# A nanobody interface with a TIGR03084 family protein

A surface rich in proline, glycine and nonpolar side chains offers few side-chain partners for hydrogen bonds, so a binder has to fit its shape and make use of its exposed backbone. This site on a TIGR03084 family protein, formed from loops and neighboring helices, posed that problem for a nanobody (VHH).

Target sequence: MINEILDDLRAESAVLDDLVAPLDDWSAPTPAAGWTVAHQISHLRWTDRIAVLAATDPDAFAERLKTASPDLVDVGAAEPVTLAEWRASRVALEEALLGVPAGGKVPWFGPPMSPASMATARLMETWAHGQDVADALGVVREPTARLKHVAHIAVRAFGYAFLVNGMSAPQEPVRVQLTGPGGEVWAWGPEDAENRITGPALDFCLLATRRRHRDDLAVTAVGDVARAWLPIAQAFAGPPGSGREKESS

Starting nanobody: QVQLVESGGGMVQPGGSLRLSCAASGFSILEAINSWVRRAPGKGPEWVSTILAGSSITSYADSVKGRFTISRDNAKNTLYLQMNSLKPEDTALYYCATYTRDDDLLDAHWGQGTQVTVSS

Structure prediction before any mutation:
Amino acid sequence: MINEILDDLRAESAVLDDLVAPLDDWSAPTPAAGWTVAHQISHLRWTDRIAVLAATDPDAFAERLKTASPDLVDVGAAEPVTLAEWRASRVALEEALLGVPAGGKVPWFGPPMSPASMATARLMETWAHGQDVADALGVVREPTARLKHVAHIAVRAFGYAFLVNGMSAPQEPVRVQLTGPGGEVWAWGPEDAENRITGPALDFCLLATRRRHRDDLAVTAVGDVARAWLPIAQAFAGPPGSGREKESS
Amino acid sequence: QVQLVESGGGMVQPGGSLRLSCAASGFSILEAINSWVRRAPGKGPEWVSTILAGSSITSYADSVKGRFTISRDNAKNTLYLQMNSLKPEDTALYYCATYTRDDDLLDAHWGQGTQVTVSS
């Protein structure tokens, strides 16, 4: 139900809000090259506003995309932002997604998606950019059950990860079996699949959002398909990449 | 039923140009993420370019940036790859690949490929 996802999005946003609200300024650089804490928050605010446009006026969204430049994300991230504006954009997004008629889809930069899928994508984005902010501040965030949403998107994007890396998606099933923060098991795919990915859910989410290098994480792949997927896993639509640089410590 | 049919390949001298086409049916190319992928002799697949749904937002592999241009014609439901300043290392079987959504699951589709040969 979309209300449960929106509750989780609100909770995830609150964690990031708590990190940035007490700061004297948002000029600290983050691990995203060229992006400060301000850029991270401005990007989230900007993306919320674009999602609101897509949900409430799909024709206007489509017209805007016809002339969008390749640097639109960096331009959006560079816009000045206030905490009040980001808080307002989060509220507007929730209202816009709840306002989409039953069975309606929200257009986006990939195939159109349900309001629930959009909310899940916004949660994943908030968590991932929040990781960049946490890293910039030297803060270790406590993992939560909301990681299951992030992992779910990454698993669902299996075929896209292969496609964007120039590969045919294998037909063999893959079992993804993760340990949640409370010790619970989260699993996708057939229990008896020979191809398996296992490890802490946090590590899998960090990998799939490209916030950490695979060699710095405790995620294990067994079988040829799983071993091919793990280095290319990504939870978002966009170009391929190797993710964060491996850390030597 | 999704189908992708590539065309426009052939033999060309180094420095030449070719335009590949990928005719799509069974879905709207505007609502999909569309890519070109190539497979050179004796090598694995290499991603070439992507154009995002509903937009002019494109990305390119470093090996082709500045020489190749991805585009689409929504009225003809066709994806294109304009290849300029071709080099022998561009010799490959070129596939179009598209990414659609079925019940909130992203689904990938591939064409049969069209051969490009760059040689004197």
């Amino acid at each position: 139900m979309i209300n449960e996802i929106l509750d989780d999005l609100r909770a995830e946003s609150a964690v990031l809000d708590d990190l940035v609200a007490p700061l004297d300024d948002w000029s600290a650089p983050t691990p995203a090259a060229g992006w400060t804490v301000a850029h991270q928050i401005s990007h989230l605010r900007w993306t919320d506003r674009i999602a609101v446009l897509a949900a409430t006026d799909p024709d206007a969204f489509a017209e805007r995309l016809k002339t969008a430049s390749p640097d639109l994300v960096d331009v959006g991230a560079a816009e000045p932002v206030t905490l009040a504006e980001w808080r307002a954009s989060r509220v507007a997004l929730e209202e816009a997604l709840l306002g989409v008629p039953a069975g309606g889809k929200v257009p986006w930069f990939g195939p159109p998606m349900s309001p629930a899928s959009m909310a899940t994508a916004r949660l994943m984005e908030t968590w991932a950019h929040g990781q960049d902010v946490a890293d910039a501040l030297g803060v270790v965030r406590e993992p939560t059950a909301r990681l299951k949403h992030v992992a779910h998107i990454a698993v669902r994007a299996f075929g896209y990860a292969f496609l964007v890396n120039g590969m045919s998606a294998p037909q063999e099933p893959v079992r993804v079996q993760l340990t949640g923060p409370g010790g619970e098991v989260w699993a996708w795919g057939p229990e008896d699949a020979e191809n398996r990915i296992t490890g802490p859910a946090l590590d899998f989410c960090l990998l799939a959002t490209r916030r950490r290098h695979r060699d710095d994480l405790a995620v294990t792949a067994v079988g040829d398909v799983a071993r091919a997927w793990l280095p290319i896993a990504q939870a978002f639509a966009g170009p391929p990449g190797s993710g964060r640089e491996k850390e030597s410590s | 039923q999704v189908q992708l049919v590539e065309s426009g390949g052939g033999m060309v001298q180094p420095g030449g140009s070719l335009r590949l086409s990928c005719a799509a049916s069974g879905f709207s190319i505007l609502e999909a993420i569309n890519s070109w992928v190539r497979r050179a002799p004796g090598k694995g697949p290499e991603w070439v370019s992507t154009i995002l749904a509903g937009s002019s937002i494109t990305s390119y592999a470093d090996s082709v940036k500045g020489r190749f241009t991805i585009s689409r014609d929504n009225a003809k439901n066709t994806l294109y790859l304009q290849m300029n300043s071709l080099k022998p290392e561009d010799t490959a079987l070129y596939y179009c690949a598209t990414y659609t959504r079925d019940d909130d699951l992203l689904d990938a589709h591939w064409g049969q490929g069209t051969q490009v040969t760059v040689s004197s």

All structures and binding effects here came from computation, not measurement. Numbering is sequential along each chain and follows no antibody scheme. Each variant was made from the running best and compared with it.

## CDR2 and the target's Phe109 loop

Ala53His was predicted to bind worse than the starting design. Binder Ala53 made a backbone-to-backbone hydrogen bond with target Phe109 and lay against Gly110. The variant could not be placed reliably, but so close an approach of two backbones probably left little room for an imidazole ring.

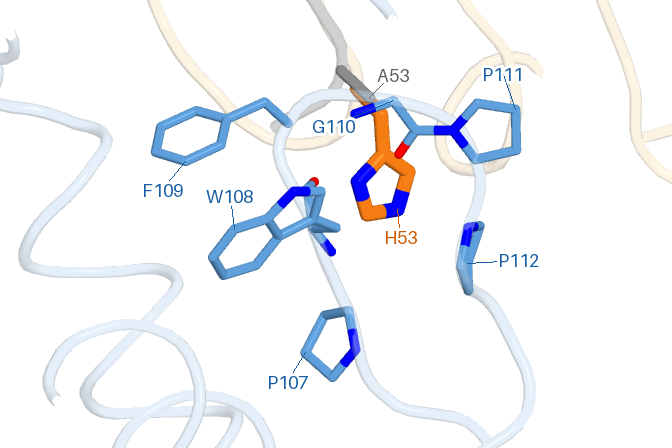
Ala53His beside target Phe109 and Gly110, with the old side chain in gray, the new one in orange and target residues in blue. These views use one predicted model apiece and draw its polar contacts as dashes; the text counts only contacts that most of the models share.

## The base of CDR3 and target Leu163

Under Ala108Val, the predicted affinity stayed about the same. Valine kept alanine's contact with target Leu163 and also reached Gly159. The extra contact brought no clear benefit, and alanine was retained.

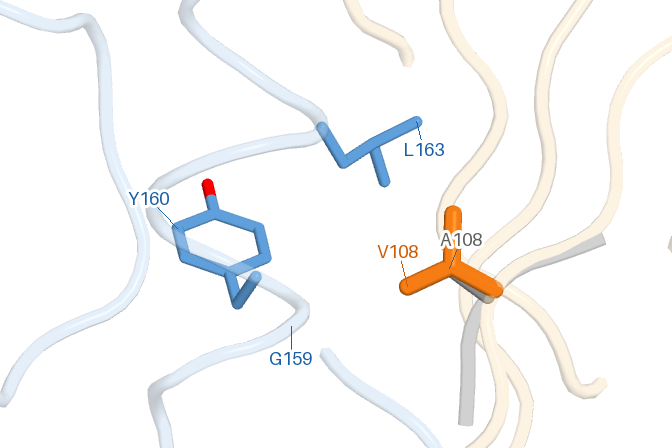
Ala108Val with target Gly159, Tyr160 and Leu163.

For Thr98Asp, the model expected binding to fall. Binder Thr98 only grazed target Leu163, and the variant had no dependable pose. A charge near this nonpolar patch may have been costly, or the base of CDR3 may have needed threonine for its shape.

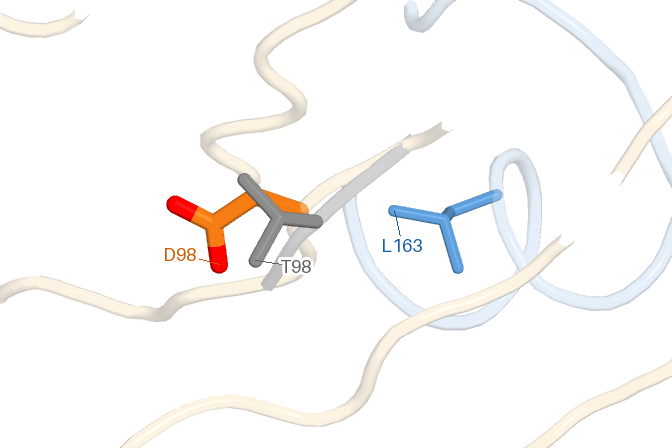
Thr98Asp, laid onto the earlier design's pose, near target Leu163.

Against the running best, Ala97Leu came out worse in predicted binding. Binder Ala97 already touched target Leu163. The variant's placement was uncertain, so crowding by the larger leucine was a plausible but unconfirmed cause.

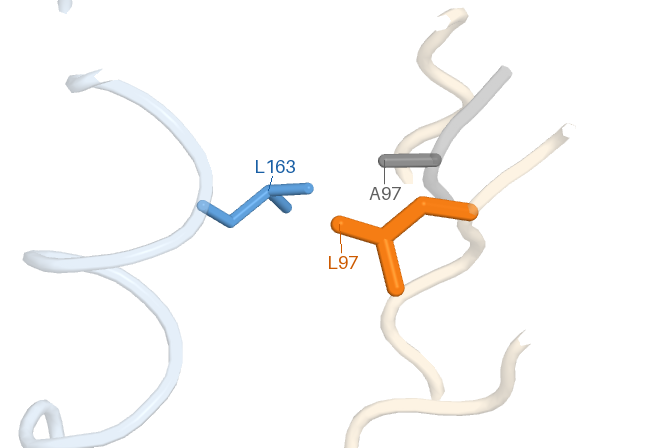
Ala97Leu beside target Leu163.

## The CDRs around target residues 107–113

With Leu52Val/Thr100Tyr, the computed affinity moved downward. Binder Leu52 rested on target Phe109, while binder Thr100 brushed target Pro111. No convincing pose emerged, and the effect of shortening the leucine could not be separated from that of adding a bulky ring.

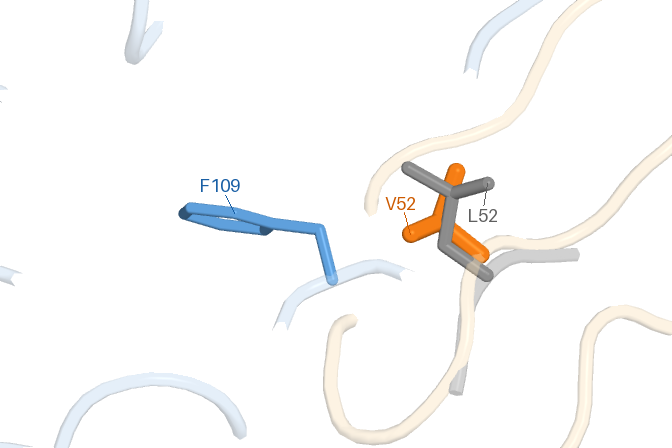
Leu52Val beside target Phe109.

Arg101Lys was expected to weaken binding. Binder Arg101 lay against target Pro111 and Met113 and hydrogen-bonded to the backbone of Pro112. Lysine kept the charge but gave no reliable complex, suggesting that arginine's reach or its flat, hydrogen-bonding guanidinium group mattered.

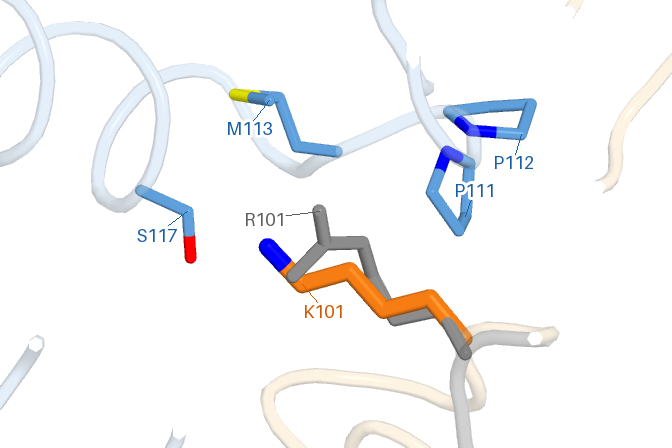
Arg101Lys with target Pro111, Pro112, Met113 and Ser117.

Gly54Tyr ranked far better in predicted binding and became the running best. Glycine had scarcely reached target Ala62 and Leu65, whereas tyrosine packed against Phe61, Ala62, Pro107 and Pro112. Its ring probably filled a nonpolar gap between the helix and the loop. Binder Ala53 and Ser55 also gained packing against target Phe109, as did binder Ser59 against target Pro239. Binder Pro45 and Ile57 lost contact with target Met167 and Ala68, respectively.

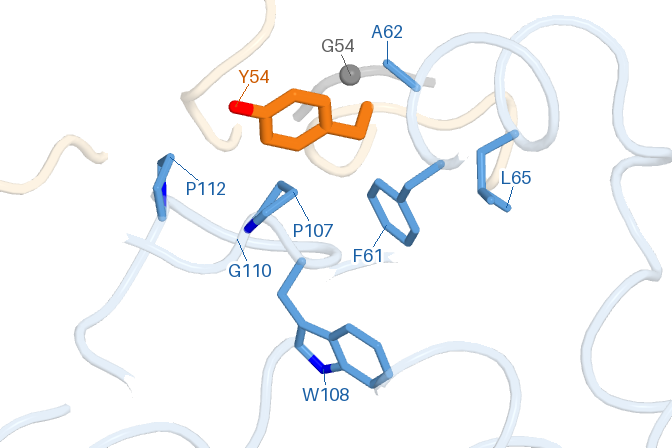
Gly54Tyr among target Phe61, Ala62, Leu65, Pro107 and Pro112.

Under Glu31Phe/Ser55Ile, the modelled affinity dropped sharply. Binder Glu31 had touched target Pro112, and binder Ser55 had touched target Leu65 and Phe109. The variant lacked a trustworthy pose. Either larger side chain might have fitted poorly despite these nonpolar neighbors, but neither was tested alone.

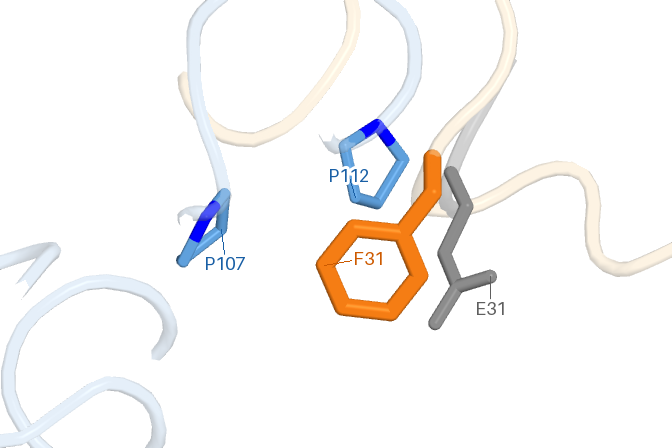
Glu31Phe, laid onto the earlier design's pose, near target Pro107 and Pro112.

## CDR1 at position 29

For Ile29Leu, the model expected binding to hold. Neither side chain made a lasting contact with the target, consistent with a neutral exchange of similar residues. Binder Tyr99 picked up a contact with target Pro111, but the mutation was not carried forward.

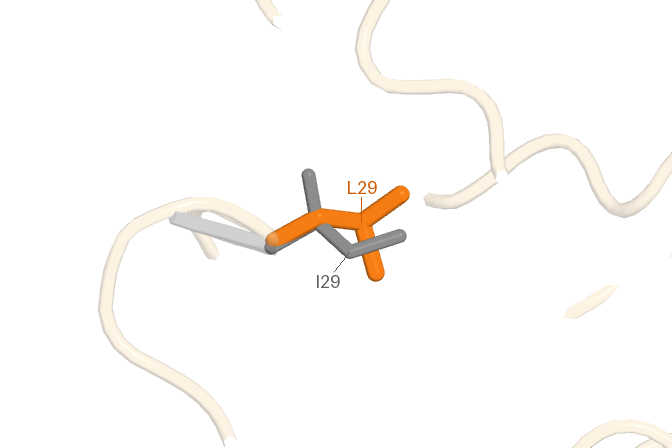
Ile29Leu, with no target residue close enough to be drawn.

## The target's Phe61, Phe109 and Leu163 patches

Tyr54Trp was a worse predicted binder than the running best. Tryptophan kept the contacts with target Phe61, Ala62 and Pro107 but exchanged Pro112 for Trp108. The larger indole apparently matched this space less well than tyrosine's single ring.

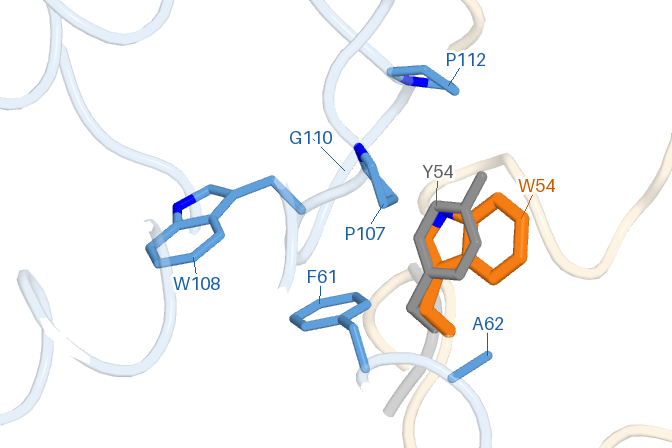
Tyr54Trp among target Phe61, Ala62, Pro107, Trp108 and Pro112.

With Tyr54Lys/Ala97Glu, the computed affinity moved far downward, and the binding geometry was left unresolved. The pair removed the ring that lay against target Phe61 and Pro107 and put a carboxylate where alanine had met target Leu163. Burying either charge could have been costly, though their shares of the loss were unknown.

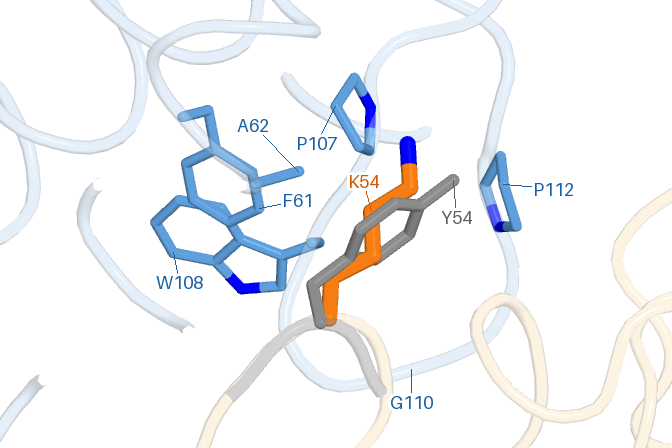
Tyr54Lys, laid onto the earlier design's pose, with target Phe61, Ala62, Pro107 and Pro112.

For Leu52Thr, binding was expected to fall. Threonine still touched target Phe109, as leucine had, so the contacts alone did not explain the result. A shorter, more polar side chain probably covered the aromatic ring less effectively.

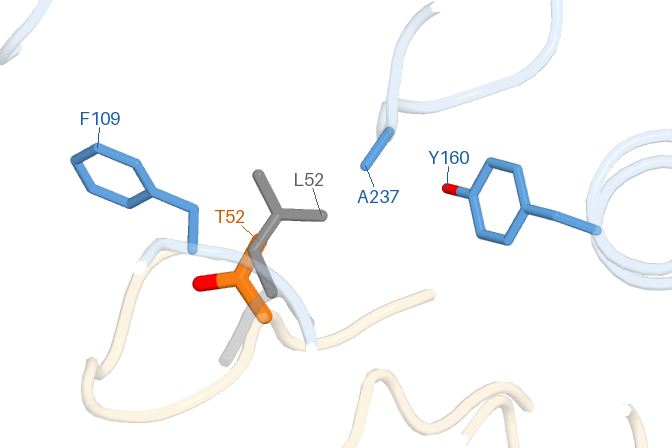
Leu52Thr with target Phe109, Tyr160 and Ala237.

Ser35Val bettered the running best in predicted binding and was carried forward alongside Gly54Tyr. Serine at this CDR1 position had only skimmed target Leu163, while valine packed against it, plausibly giving the leucine a more suitable nonpolar partner. Nearby, target Pro111 gained contacts with binder Tyr99 and Leu106 and lost one with binder Arg101, which now lay near the like charge of target Lys105. Binder Ala97 and Tyr99 lost their respective contacts with target Leu163 and Gly159.

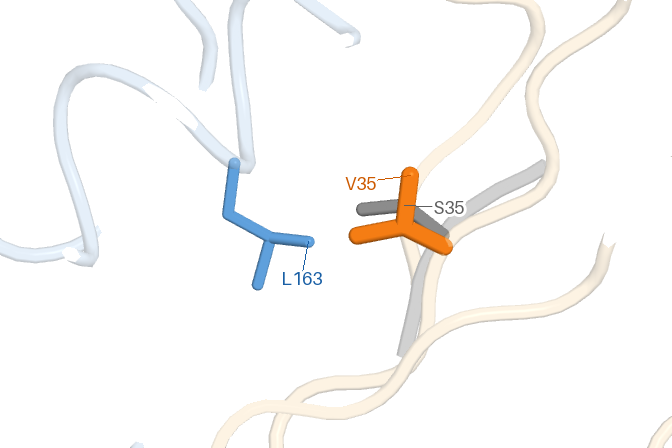
Ser35Val beside target Leu163.

Under Leu52Gly, the predicted affinity fell steeply. Without a side chain, this position hardly reached target Phe109. Binder Tyr54 also lost target Pro112, and binder Ser55 lost target Leu65 and Phe109, suggesting that leucine helped seat the surrounding CDR2. New contacts from binder Ser56, Ala97 and Tyr99 did not compensate.

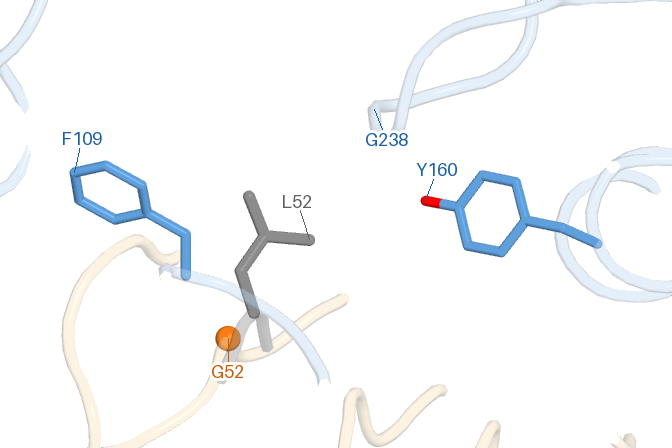
Leu52Gly with target Phe109, Tyr160 and Gly238.

For Ala53Ile, the model expected a large loss of binding. Alanine had fitted against target Phe109 and Gly110 while hydrogen-bonding to the Phe109 backbone. Like histidine earlier, isoleucine yielded no credible pose, supporting the inference that space here was tight.

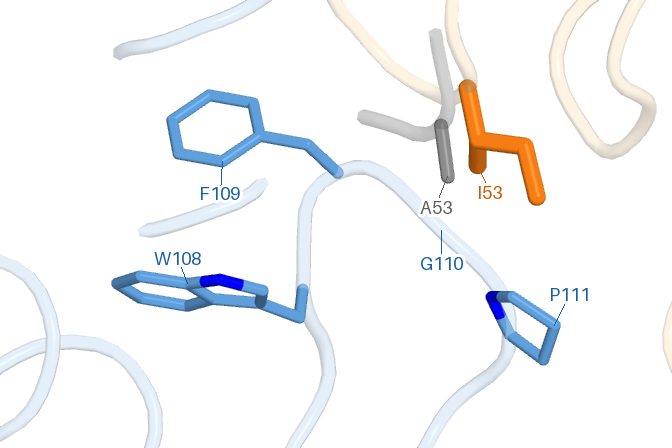
Ala53Ile with target Trp108, Phe109, Gly110 and Pro111.

## The target's Ala62 helix and adjoining loops

Ser56Gln/Thr58Ala ranked better in predicted binding, and both mutations joined the running best. In the preceding running best, binder Ser56 had hydrogen-bonded to the backbone of target Ala68. Glutamine instead bonded to the backbone of target Lys66, as serine had in the starting design. Neither residue at binder position 58 touched the target consistently. The longer glutamine may have improved the bond's geometry, but neither mutation could be credited alone.

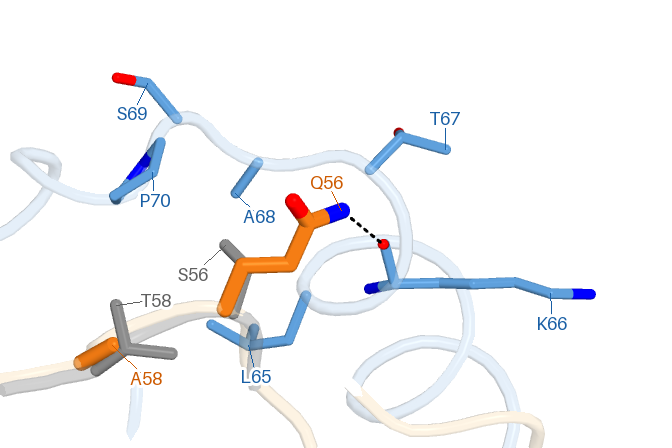
Ser56Gln/Thr58Ala with target Leu65 through Pro70, including Lys66 and Ala68.

With Tyr54Asn/Leu106Ala, the modelled affinity declined greatly. Asparagine hydrogen-bonded to the backbone of target Trp108 but gave up tyrosine's packing, and alanine lost leucine's contact with target Pro111. Binder Glu31 and Arg101 also lost their interactions with target Pro112, although the arginine no longer sat near target Lys105. The pair's combined loss of packing probably outweighed the new hydrogen bond.

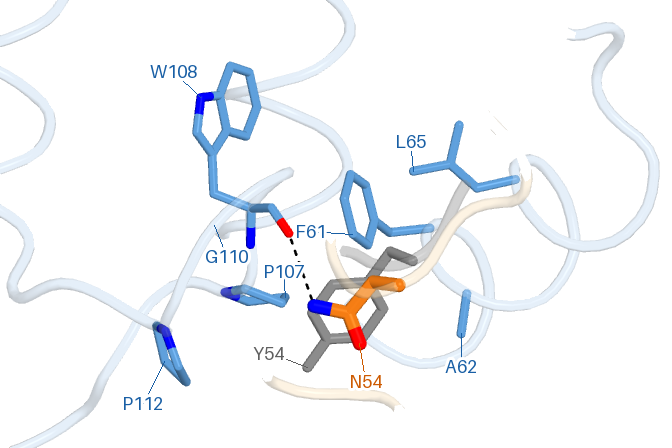
Tyr54Asn among target Phe61, Ala62, Pro107, Trp108 and Pro112.

## The whole interface

The best design overall carried Ser35Val/Gly54Tyr/Ser56Gln/Thr58Ala. It was predicted to bind far better than the start, and its interface was modelled with confidence.

Final nanobody: QVQLVESGGGMVQPGGSLRLSCAASGFSILEAINVWVRRAPGKGPEWVSTILAYSQIASYADSVKGRFTISRDNAKNTLYLQMNSLKPEDTALYYCATYTRDDDLLDAHWGQGTQVTVSS

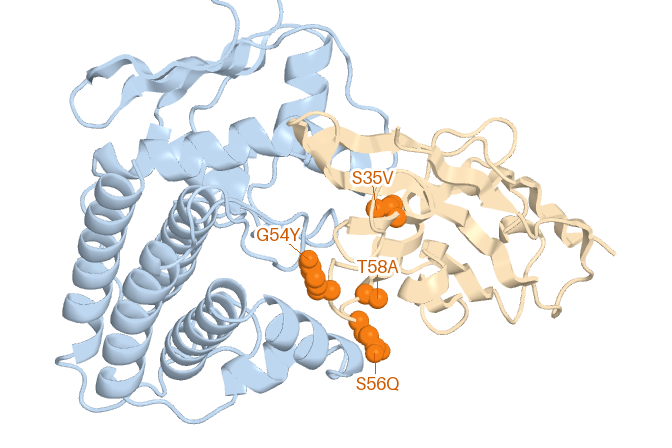
The final complex, with the target in pale blue, the binder in pale orange and side chains that differ from the start as orange spheres.

The predictions favored closely fitted nonpolar packing supported by hydrogen bonds to the target's backbone. In the binder's CDR2, that meant tyrosine at 54 to span the target's Phe61 helix and proline-rich loop, leucine at 52 to cover target Phe109, and a small alanine at 53 where the backbones met. Binder Gln56 and Ala58 were favored as a pair. Elsewhere on the binder, valine at 35 suited target Leu163, and arginine was preferred to lysine at 101, beside the backbone of target Pro112. The binder's framework residues Trp47 and Trp110 supplied further packing around target Val164 and Gly166 but were never varied.

Conservative nonpolar swaps at binder positions 29 and 108 made little predicted difference. The predictions disfavored bulk at 53 or 97, aspartate at 98, a shorter side chain at 52, and every variant that replaced the tyrosine at 54, even with another aromatic ring.